# Designing a minibinder against Ribonuclease VapC

A phenylalanine on a strand of Ribonuclease VapC marks one side of the target site, which continues across a hydrophobic patch to a helix bearing a glutamate. Every structure and binding outcome here is computed, with no experiment behind it.

Target sequence: MTAEHDGILDTSVVIALEHQDPSTLPLFPAITAVTLAELSAGPLAATDETTRANRQVRLQAVEASFDPIPLDADAARAFGRVAASLRATGRKRSARAYDALIAATAISRGLPVYTLNPDDFAGIDGLDVRTPRRPRREPED

Starting binder: DLEEMIKEIKPEMKEVNKMIKDILKKISGDGDSIDKLLLFFLLFKLQKIYKILKRIYDRLKRRHRREERR

Here is the predicted structure of the unmutated complex.
């Protein structure tokens, strides 16, 4: 059977997960090891105990629920093409390094990336970018 | 007995599917952010469990068909 219901959640989706409509998310979500790394830094960067506690709860739930996709050799090879695409757009490599690694992982696995910030992935050839969408307000007449 | 195992798995798949529906209902209702966050992770886990149960069920069905070819 096809795996059309699989998809990678980027860090932005995971951070705002409780605000999403589950019908806009993949049925079988995955995360990359890069997203786990970003989330692991969250509690340590907090400046107050409430923020730290909330970030720790999210991190623990993510670690209990996912086996993160590793940055393996196939992802590393895909990264070369991703970096070339990003260079062509004029973006600084260090400013978008995590997005590029997530994209490379997604390309190497043939999976879409779900993100709240599709502009961060713009210009990357071969990447299927999807944005979870909240239901719109009823339009005016 | 393969037929018996098949009959035992199907109700469990139905129960997991009902749990998924109940969780989707709770996510769409009123509740605090932490509760909803944890419900999303439970949802993803149950969806994965359902996929595993279905894979096992389908394999047992294929094996049962082969053994009926005697």
């Amino acid at each position: 059977m096809t795996a059309e219901h699989d998809g990678i959640l980027d860090t932005s989706v995971v951070i705002a997960l409780e605000h999403q409509d589950p019908s806009t998310l993949p049925l079988f979500p995955a995360i990359t090891a890069v997203t786990l790394a970003e989330l692991s830094a969250g509690p340590l960067a907090a400046t107050d105990e409430t923020t730290r506690a909330n970030r720790q709860v999210r991190l623990q739930a993510v670690e209990a629920s996912f086996d993160p996709i590793p940055l393996d050799a196939d992802a590393a090879r895909a990264f070369g093409r991703v970096a070339a695409s990003l260079r062509a757009t004029g973006r600084k490599r260090s400013a978008r390094a995590y997005d590029a690694l997530i994209a490379a992982t997604a390309i190497s696995r043939g999976l879409p990336v779900y993100t709240l910030n599709p502009d961060d992935f713009a210009g990357i050839d071969g990447l299927d970018v999807r944005t979870p969408r909240r239901p719109r307000r009823e339009p005016e007449d | 007995d393969l037929e018996e195992m098949i009959k035992e798995i199907k109700p469990e798949m139905k129960e997991v599917n009902k749990m998924i529906k109940d969780i989707l209902k709770k996510i769409s209702g009123d509740g605090d952010s932490i509760d909803k966050l944890l419900l999303f992770f439970l949802l993803f886990k149950l969806q994965k469990i359902y996929k595993i149960l279905k894979r096992i069920y389908d394999r047992l069905k294929r094996r049962h068909r082969r053994e009926e070819r005697r």

This 70-residue minibinder meets the site mainly through its second helix. Each trial makes substitutions in the baseline, the best binder so far.

## Trial 1

How do F44W and Q47E affect affinity?

Result: Predicted affinity drops sharply. In the baseline, binder Phe44 rests against target Leu17 and Pro29, and binder Gln47 hydrogen-bonds to the backbone of target Leu27. The variant cannot be placed reliably, so its contacts are unknown. The larger ring, the new negative charge or both could be responsible.

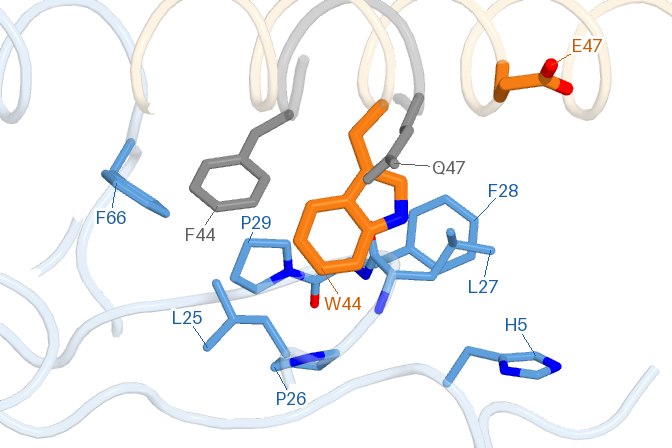
F44W and Q47E are overlaid on the earlier pose near target Leu27, Phe28 and Pro29, with old side chains gray, new ones orange and target residues blue. The close-ups each come from a single predicted structure, whose polar contacts are dashed; the description keeps to bonds found in a majority of the models.

## Trial 2

What do F40M, F41M, L43S and K51I do to the interaction?

Result: They loosen it greatly in the model. Binder Met41 keeps the old ring's partners, but Met40 loses target Glu18 and Leu25, and Ser43 gives up a faint contact with target Pro22. Although binder Ile51 gains target Leu27, Gln47 loses its hydrogen bond. The losses may add up, and none is isolated.

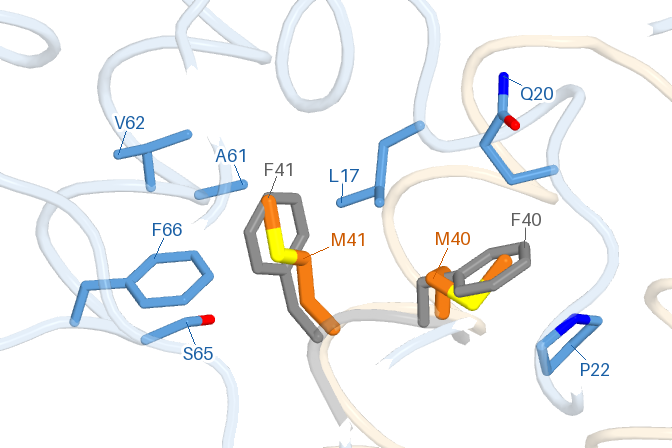
F41M and F40M appear with target Leu17, Pro22, Val62 and Phe66.

## Trial 3

Do Q47T and K51M give a stronger binder, a weaker binder or no change?

Result: A weaker binder is predicted. Both new side chains still touch target Phe28, but binder Thr47 loses the packing and hydrogen bond to target Leu27. Threonine may be too short, though Met51 also removes a positive charge.

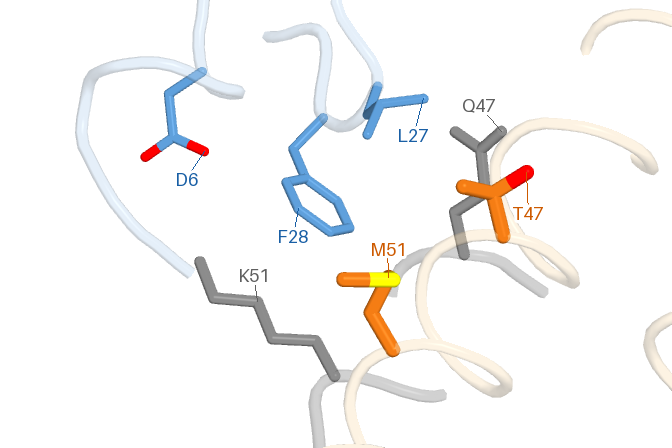
Q47T and K51M are shown with target Asp6, Leu27 and Phe28.

## Trial 4

Do L24E, S33Y, L37E and K51Y weaken binding?

Result: Yes, computed binding is weaker. Binder Tyr33 hydrogen-bonds to target Glu18 and Tyr51 reaches target Met1, but Glu24 loses target Pro22. Binder Glu37 trades packing with target Leu17 for a salt bridge to Arg58, close to the like charge of target Glu18. Repulsion and lost hydrophobic contact plausibly outweigh the gains.

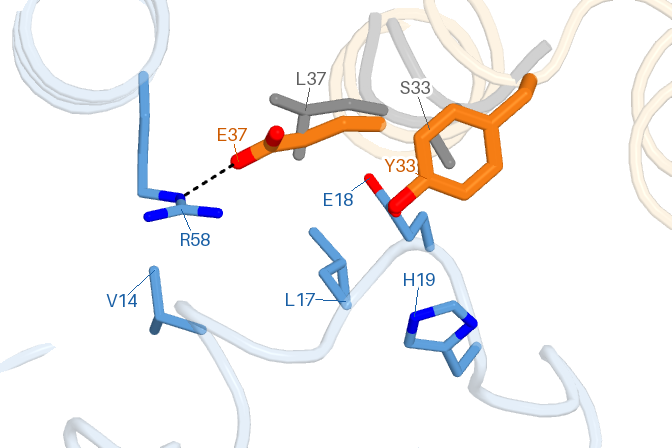
L37E and S33Y appear with target Leu17, Glu18, His19 and Arg58.

## Trial 5

What is the effect of Q47R on affinity?

Result: Predicted affinity increases. Binder Arg47 lies against target Leu27 and Phe28, as glutamine did, but without the backbone hydrogen bond, so the contacts do not explain the gain. A long, positively charged side chain may suit the neighboring aromatic ring. Q47R enters the baseline.

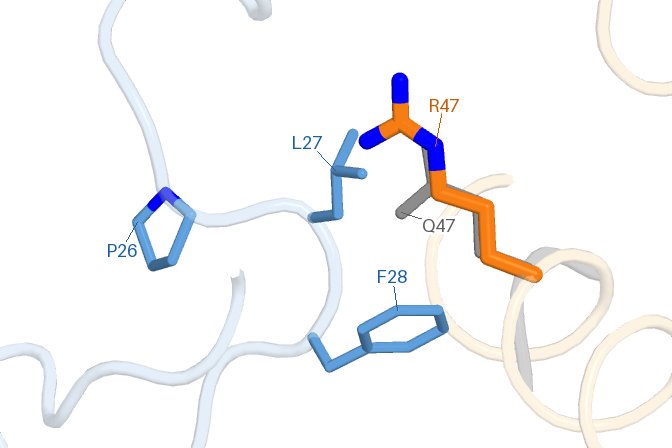
Q47R is shown with target Pro26, Leu27 and Phe28.

## Trial 6

What happens to the interaction with S33A, L37Y, F41Y and K48Q?

Result: It is predicted to loosen greatly. Binder Ala33 contacts target Glu18, Tyr37 adds Glu18 and Ala61, and Gln48 only grazes Phe28, as lysine did. Binder Tyr41, however, leaves target Leu17, Ala61, Val62 and Phe66, touching only Ala64 and Ser65. Its hydroxyl may fit this hydrophobic patch poorly, or Tyr37 may crowd it out.

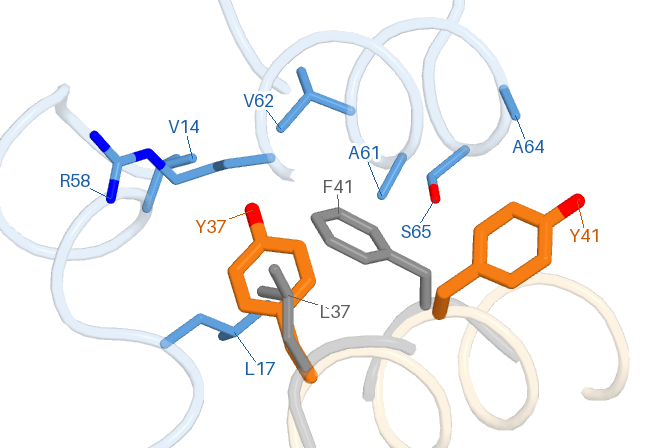
F41Y and L37Y appear with target Leu17, Arg58, Ala61 and Ser65.

## Trial 7

Where does K36L belong: stronger binder, weaker binder or no change?

Result: A much weaker binder, by prediction. Binder Lys36 only brushes target Glu18, yet with leucine the model finds no dependable binding arrangement. That small contact hardly explains the loss, but attraction between the opposite charges may matter.

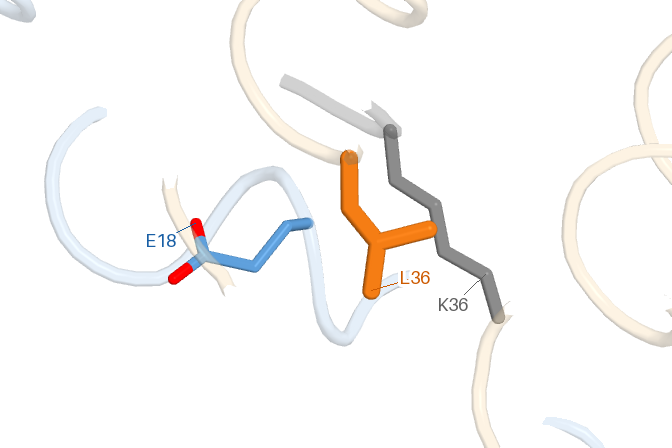
K36L is shown with target Glu18.

## Trial 8

Does R47F make the binder weaker?

Result: Yes, far weaker in the model. Binder Phe47 touches target Leu27 and Phe28 just as arginine does, so the contacts offer no explanation. Since glutamine also works here, the position may need a long, flexible side chain with a polar tip.

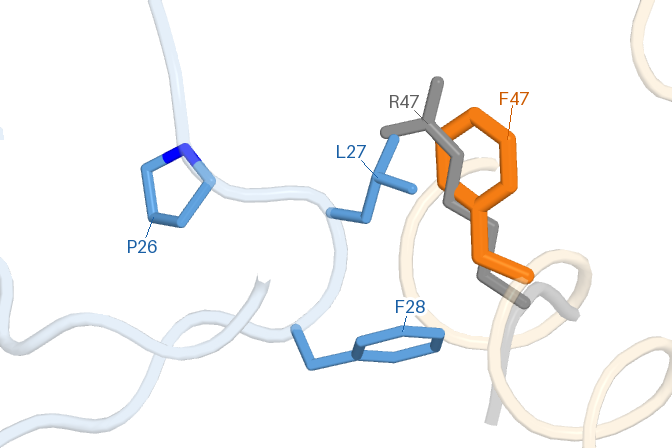
R47F appears with target Pro26, Leu27 and Phe28.

## Trial 9

How does affinity respond to K48R and K51R?

Result: Computed affinity increases. Binder Lys48 only skims target Phe28, whereas Arg48 hydrogen-bonds to the backbone of target Ser65. Binder Arg51 stays against Phe28 and adds a salt bridge to target Asp6. Charge is unchanged, so arginine's reach and broad hydrogen-bonding tip probably help, though the two shares cannot be separated. Both join the baseline.

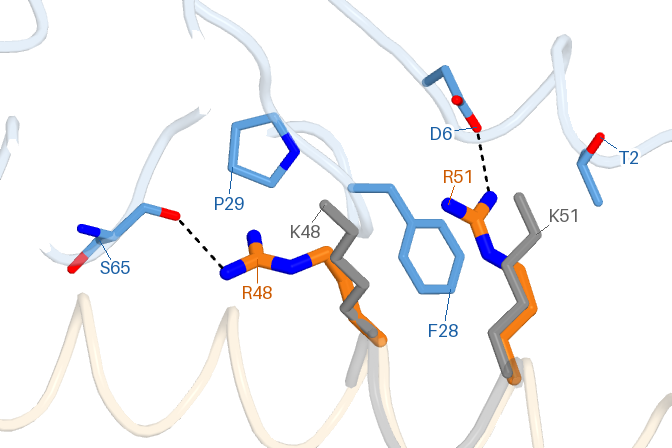
K51R and K48R are shown with target Asp6, Phe28 and Ser65.

## Trial 10

What do F41L and R69G do to the interaction?

Result: Nothing notable; the modelled interaction holds. Binder Leu41 loses target Val62 but keeps Leu17, Ala61, Ser65 and Phe66, suggesting that this patch does not require a ring. Binder position 69 stays out of the interface. Neither substitution is kept.

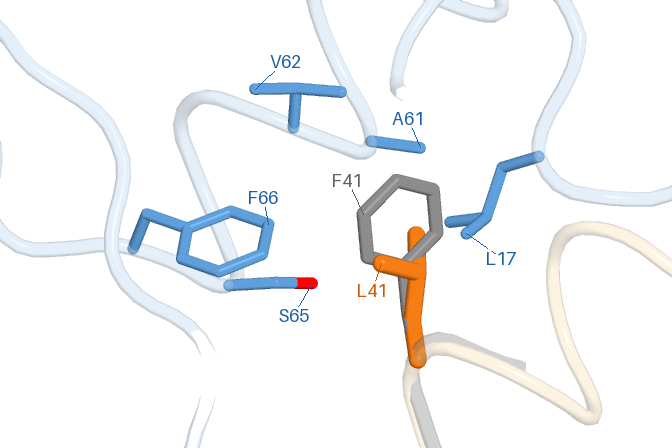
F41L appears with target Leu17, Ala61, Val62, Ser65 and Phe66.

## Trial 11

Do D32P, K36R, L37F and F41L give a stronger binder, a weaker binder or no change?

Result: A stronger binder is predicted. Binder Pro32 meets target Glu18 and His19, where aspartate made no lasting contact. Binder Arg36 goes beyond lysine's light touch, hydrogen-bonding to the backbone of target Glu18 and Gln20. Binder Phe37 keeps target Leu17 and Arg58 and adds Glu18 and Val62, the residue Leu41 gives up.

Binder Ile34 and Phe40 also gain target Arg58 and Gln20, respectively. Since F41L looked neutral in trial 10, the benefit probably involves the other substitutions, but none is isolated. All four enter the baseline.

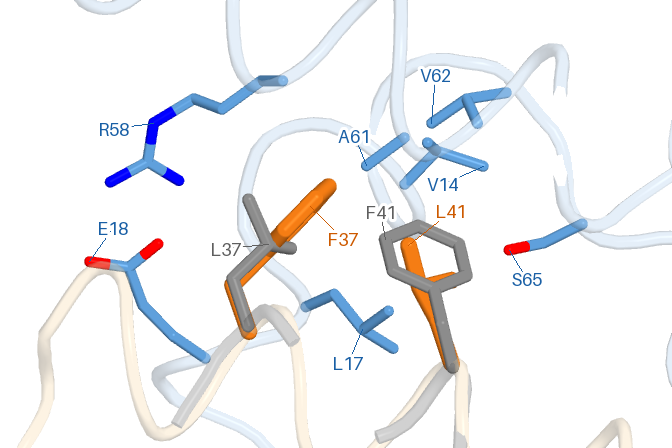
F41L and L37F are shown with target Leu17, Glu18, Arg58 and Val62.

## Trial 12

Do R36H and F37V weaken binding?

Result: Yes, predicted binding is much weaker. Binder His36 still touches target Glu18 but loses the backbone hydrogen bonds, and Val37 no longer reaches target Leu17 or Val62. Farther along, binder Arg51 exchanges its salt bridge with target Asp6 for a backbone hydrogen bond to Glu4. Both replacements may be too short.

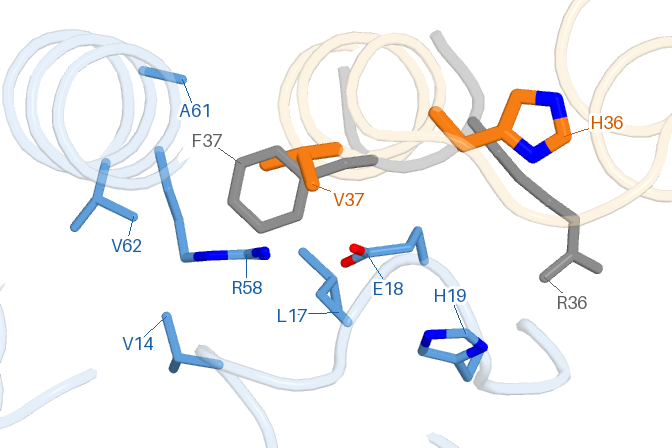
F37V and R36H appear with target Leu17, Glu18, Arg58 and Val62.

## Trial 13

How do E12Q and I34E affect affinity?

Result: They have no discernible effect on predicted affinity. Binder position 12 is outside the interface. Binder Glu34 replaces packing against target Val57 and Arg58 with a salt bridge to Arg58, but sits near target Glu18, and binder Phe37 loses target Val62. Gains and losses may cancel. The baseline stays.

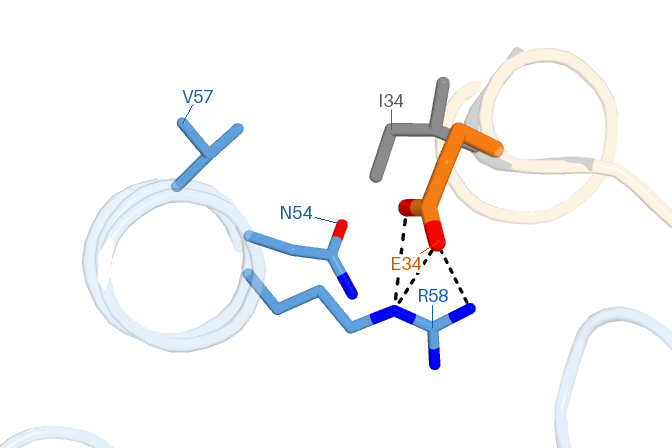
I34E is shown with target Asn54, Val57 and Arg58.

## Trial 14

What does F44L do to the interaction?

Result: It loosens the modelled interaction greatly. Binder Leu44 keeps target Leu17 but misses Pro29. Elsewhere, binder Leu24 and Ile27 lose target Pro22, and Pro32 loses Glu18. New contacts, including hydrogen bonds from binder Ser33 to target Glu18 and Arg58, do not compensate. The phenyl ring probably helps seat the whole binder.

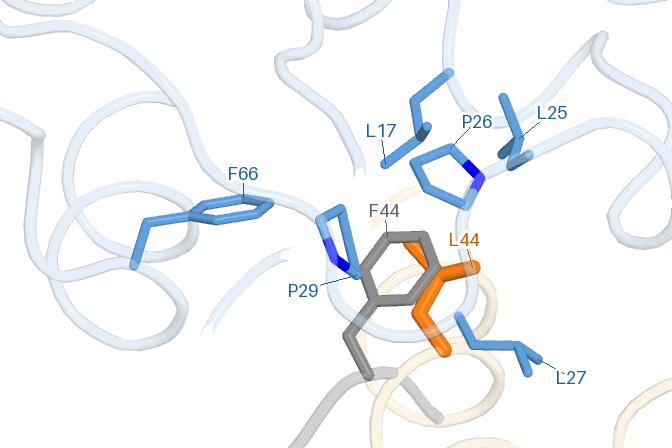
F44L appears with target Leu17, Leu25, Pro29 and Phe66.

## Trial 15

Where does S28A belong: stronger binder, weaker binder or no change?

Result: No change is predicted. Binder position 28, in the first helix, makes no persistent target contact as either serine or alanine, so the hydroxyl appears dispensable. The baseline keeps serine.

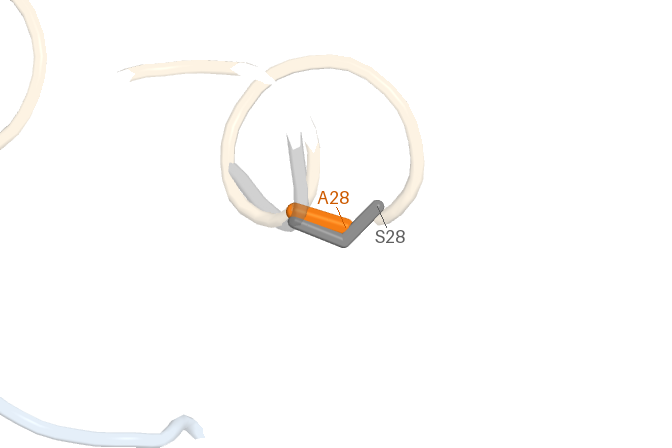
S28A is shown with no target residue near enough to draw.

## Trial 16

Do I34E and I49K make the binder weaker?

Result: No, computed binding is about the same. Binder Glu34 again swaps hydrophobic packing for a salt bridge to target Arg58, near the like charge of Glu18, while binder position 49 stays clear of the target. With trial 13, this suggests that position 34 accepts either chemistry. Neither substitution is kept.

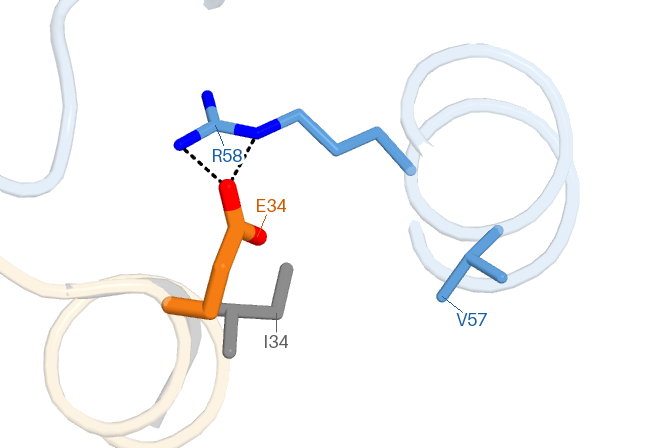
I34E appears with target Val57 and Arg58.

## Trial 17

What is the effect of I27T, R36N, F37L and R48K on affinity?

Result: Predicted affinity falls sharply. Binder Thr27 retains only a faint contact with target Pro22, Asn36 and Lys48 lose the arginines' backbone hydrogen bonds, and Leu37 gives up target Glu18 and Val62. Binder Ile34 and Phe40 also lose target Arg58 and Leu25, respectively. The cost is probably spread across the interface.

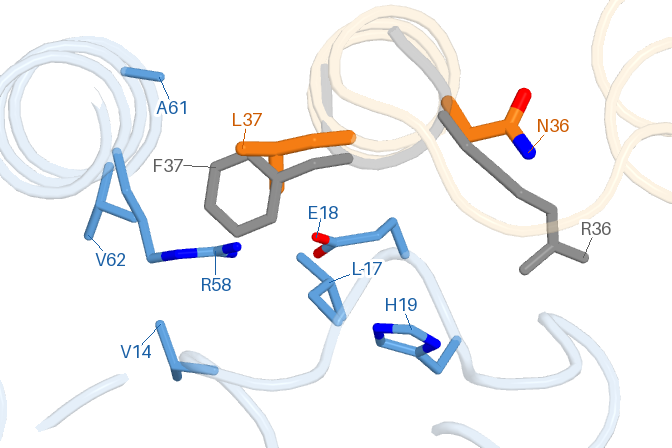
F37L and R36N are shown with target Leu17, Glu18, Arg58 and Val62.

## Trial 18

What happens to the interaction with F37A and R48V?

Result: It is predicted to loosen. Binder Ala37 keeps only target Glu18, losing Leu17, Arg58 and Val62, and Val48 cannot make the hydrogen bond to target Ser65. Binder Phe40 shifts from target Glu18 to Asp21. Either shortened side chain could contribute, and the baseline stays.

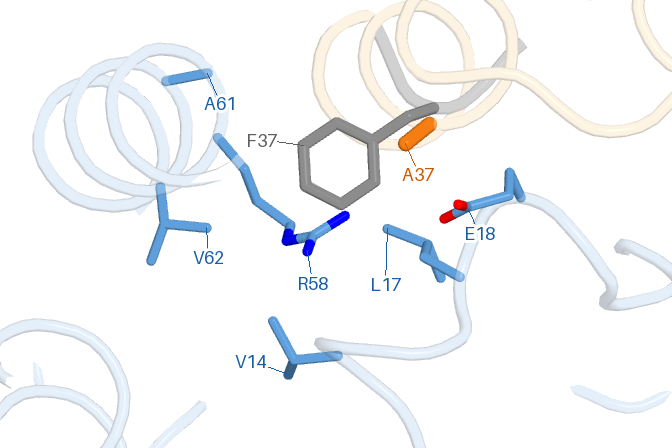
F37A appears with target Leu17, Glu18, Arg58 and Val62.

## The final design

The best design comes from trial 11 and carries D32P, K36R, L37F, F41L, Q47R, K48R and K51R. Its interface is modelled with confidence, and its predicted binding is far better than the starting binder's.

Final binder: DLEEMIKEIKPEMKEVNKMIKDILKKISGDGPSIDRFLLFLLLFKLRRIYRILKRIYDRLKRRHRREERR

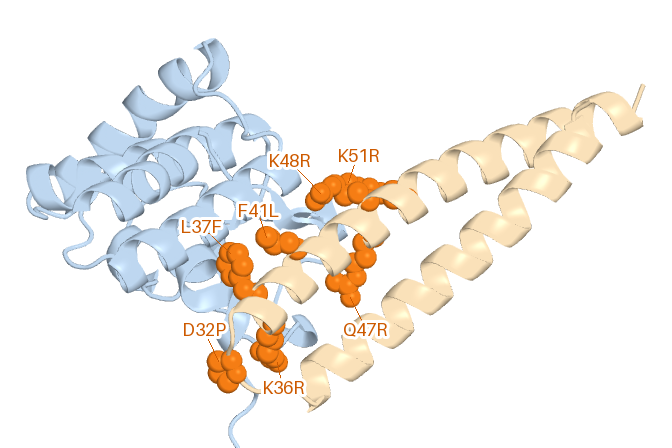
The final complex shows the target in pale blue and the binder in pale orange, with side chains that differ from the start as orange spheres.

## What this target wants

The predictions favor a hydrophobic center around target Leu17, formed by binder Phe37, Phe40, Phe44 and either leucine or phenylalanine at 41. Phe44, reaching target Pro29, has the most direct support. Binder Leu24 and Ile27 cover target Pro22, and Pro32 meets Glu18 and His19.

Around that center, the predictions favor arginines on the binder: Arg36 at the backbone of target Glu18 and Gln20, Arg47 against Leu27 and Phe28, Arg48 at the backbone of Ser65, and Arg51 paired with Asp6. Only Arg47 shows its benefit in a single substitution. Binder position 34 tolerates isoleucine or glutamate, and the changes tried at 12, 28, 49 and 69 appear to matter little.

The clearest choices to avoid in the binder are leucine at 36 or 44 and phenylalanine at 47, each predicted to weaken binding greatly by itself. Combined substitutions also argue, less directly, against small or acidic residues at 37, tyrosine at 41, and shorter replacements for the interface arginines.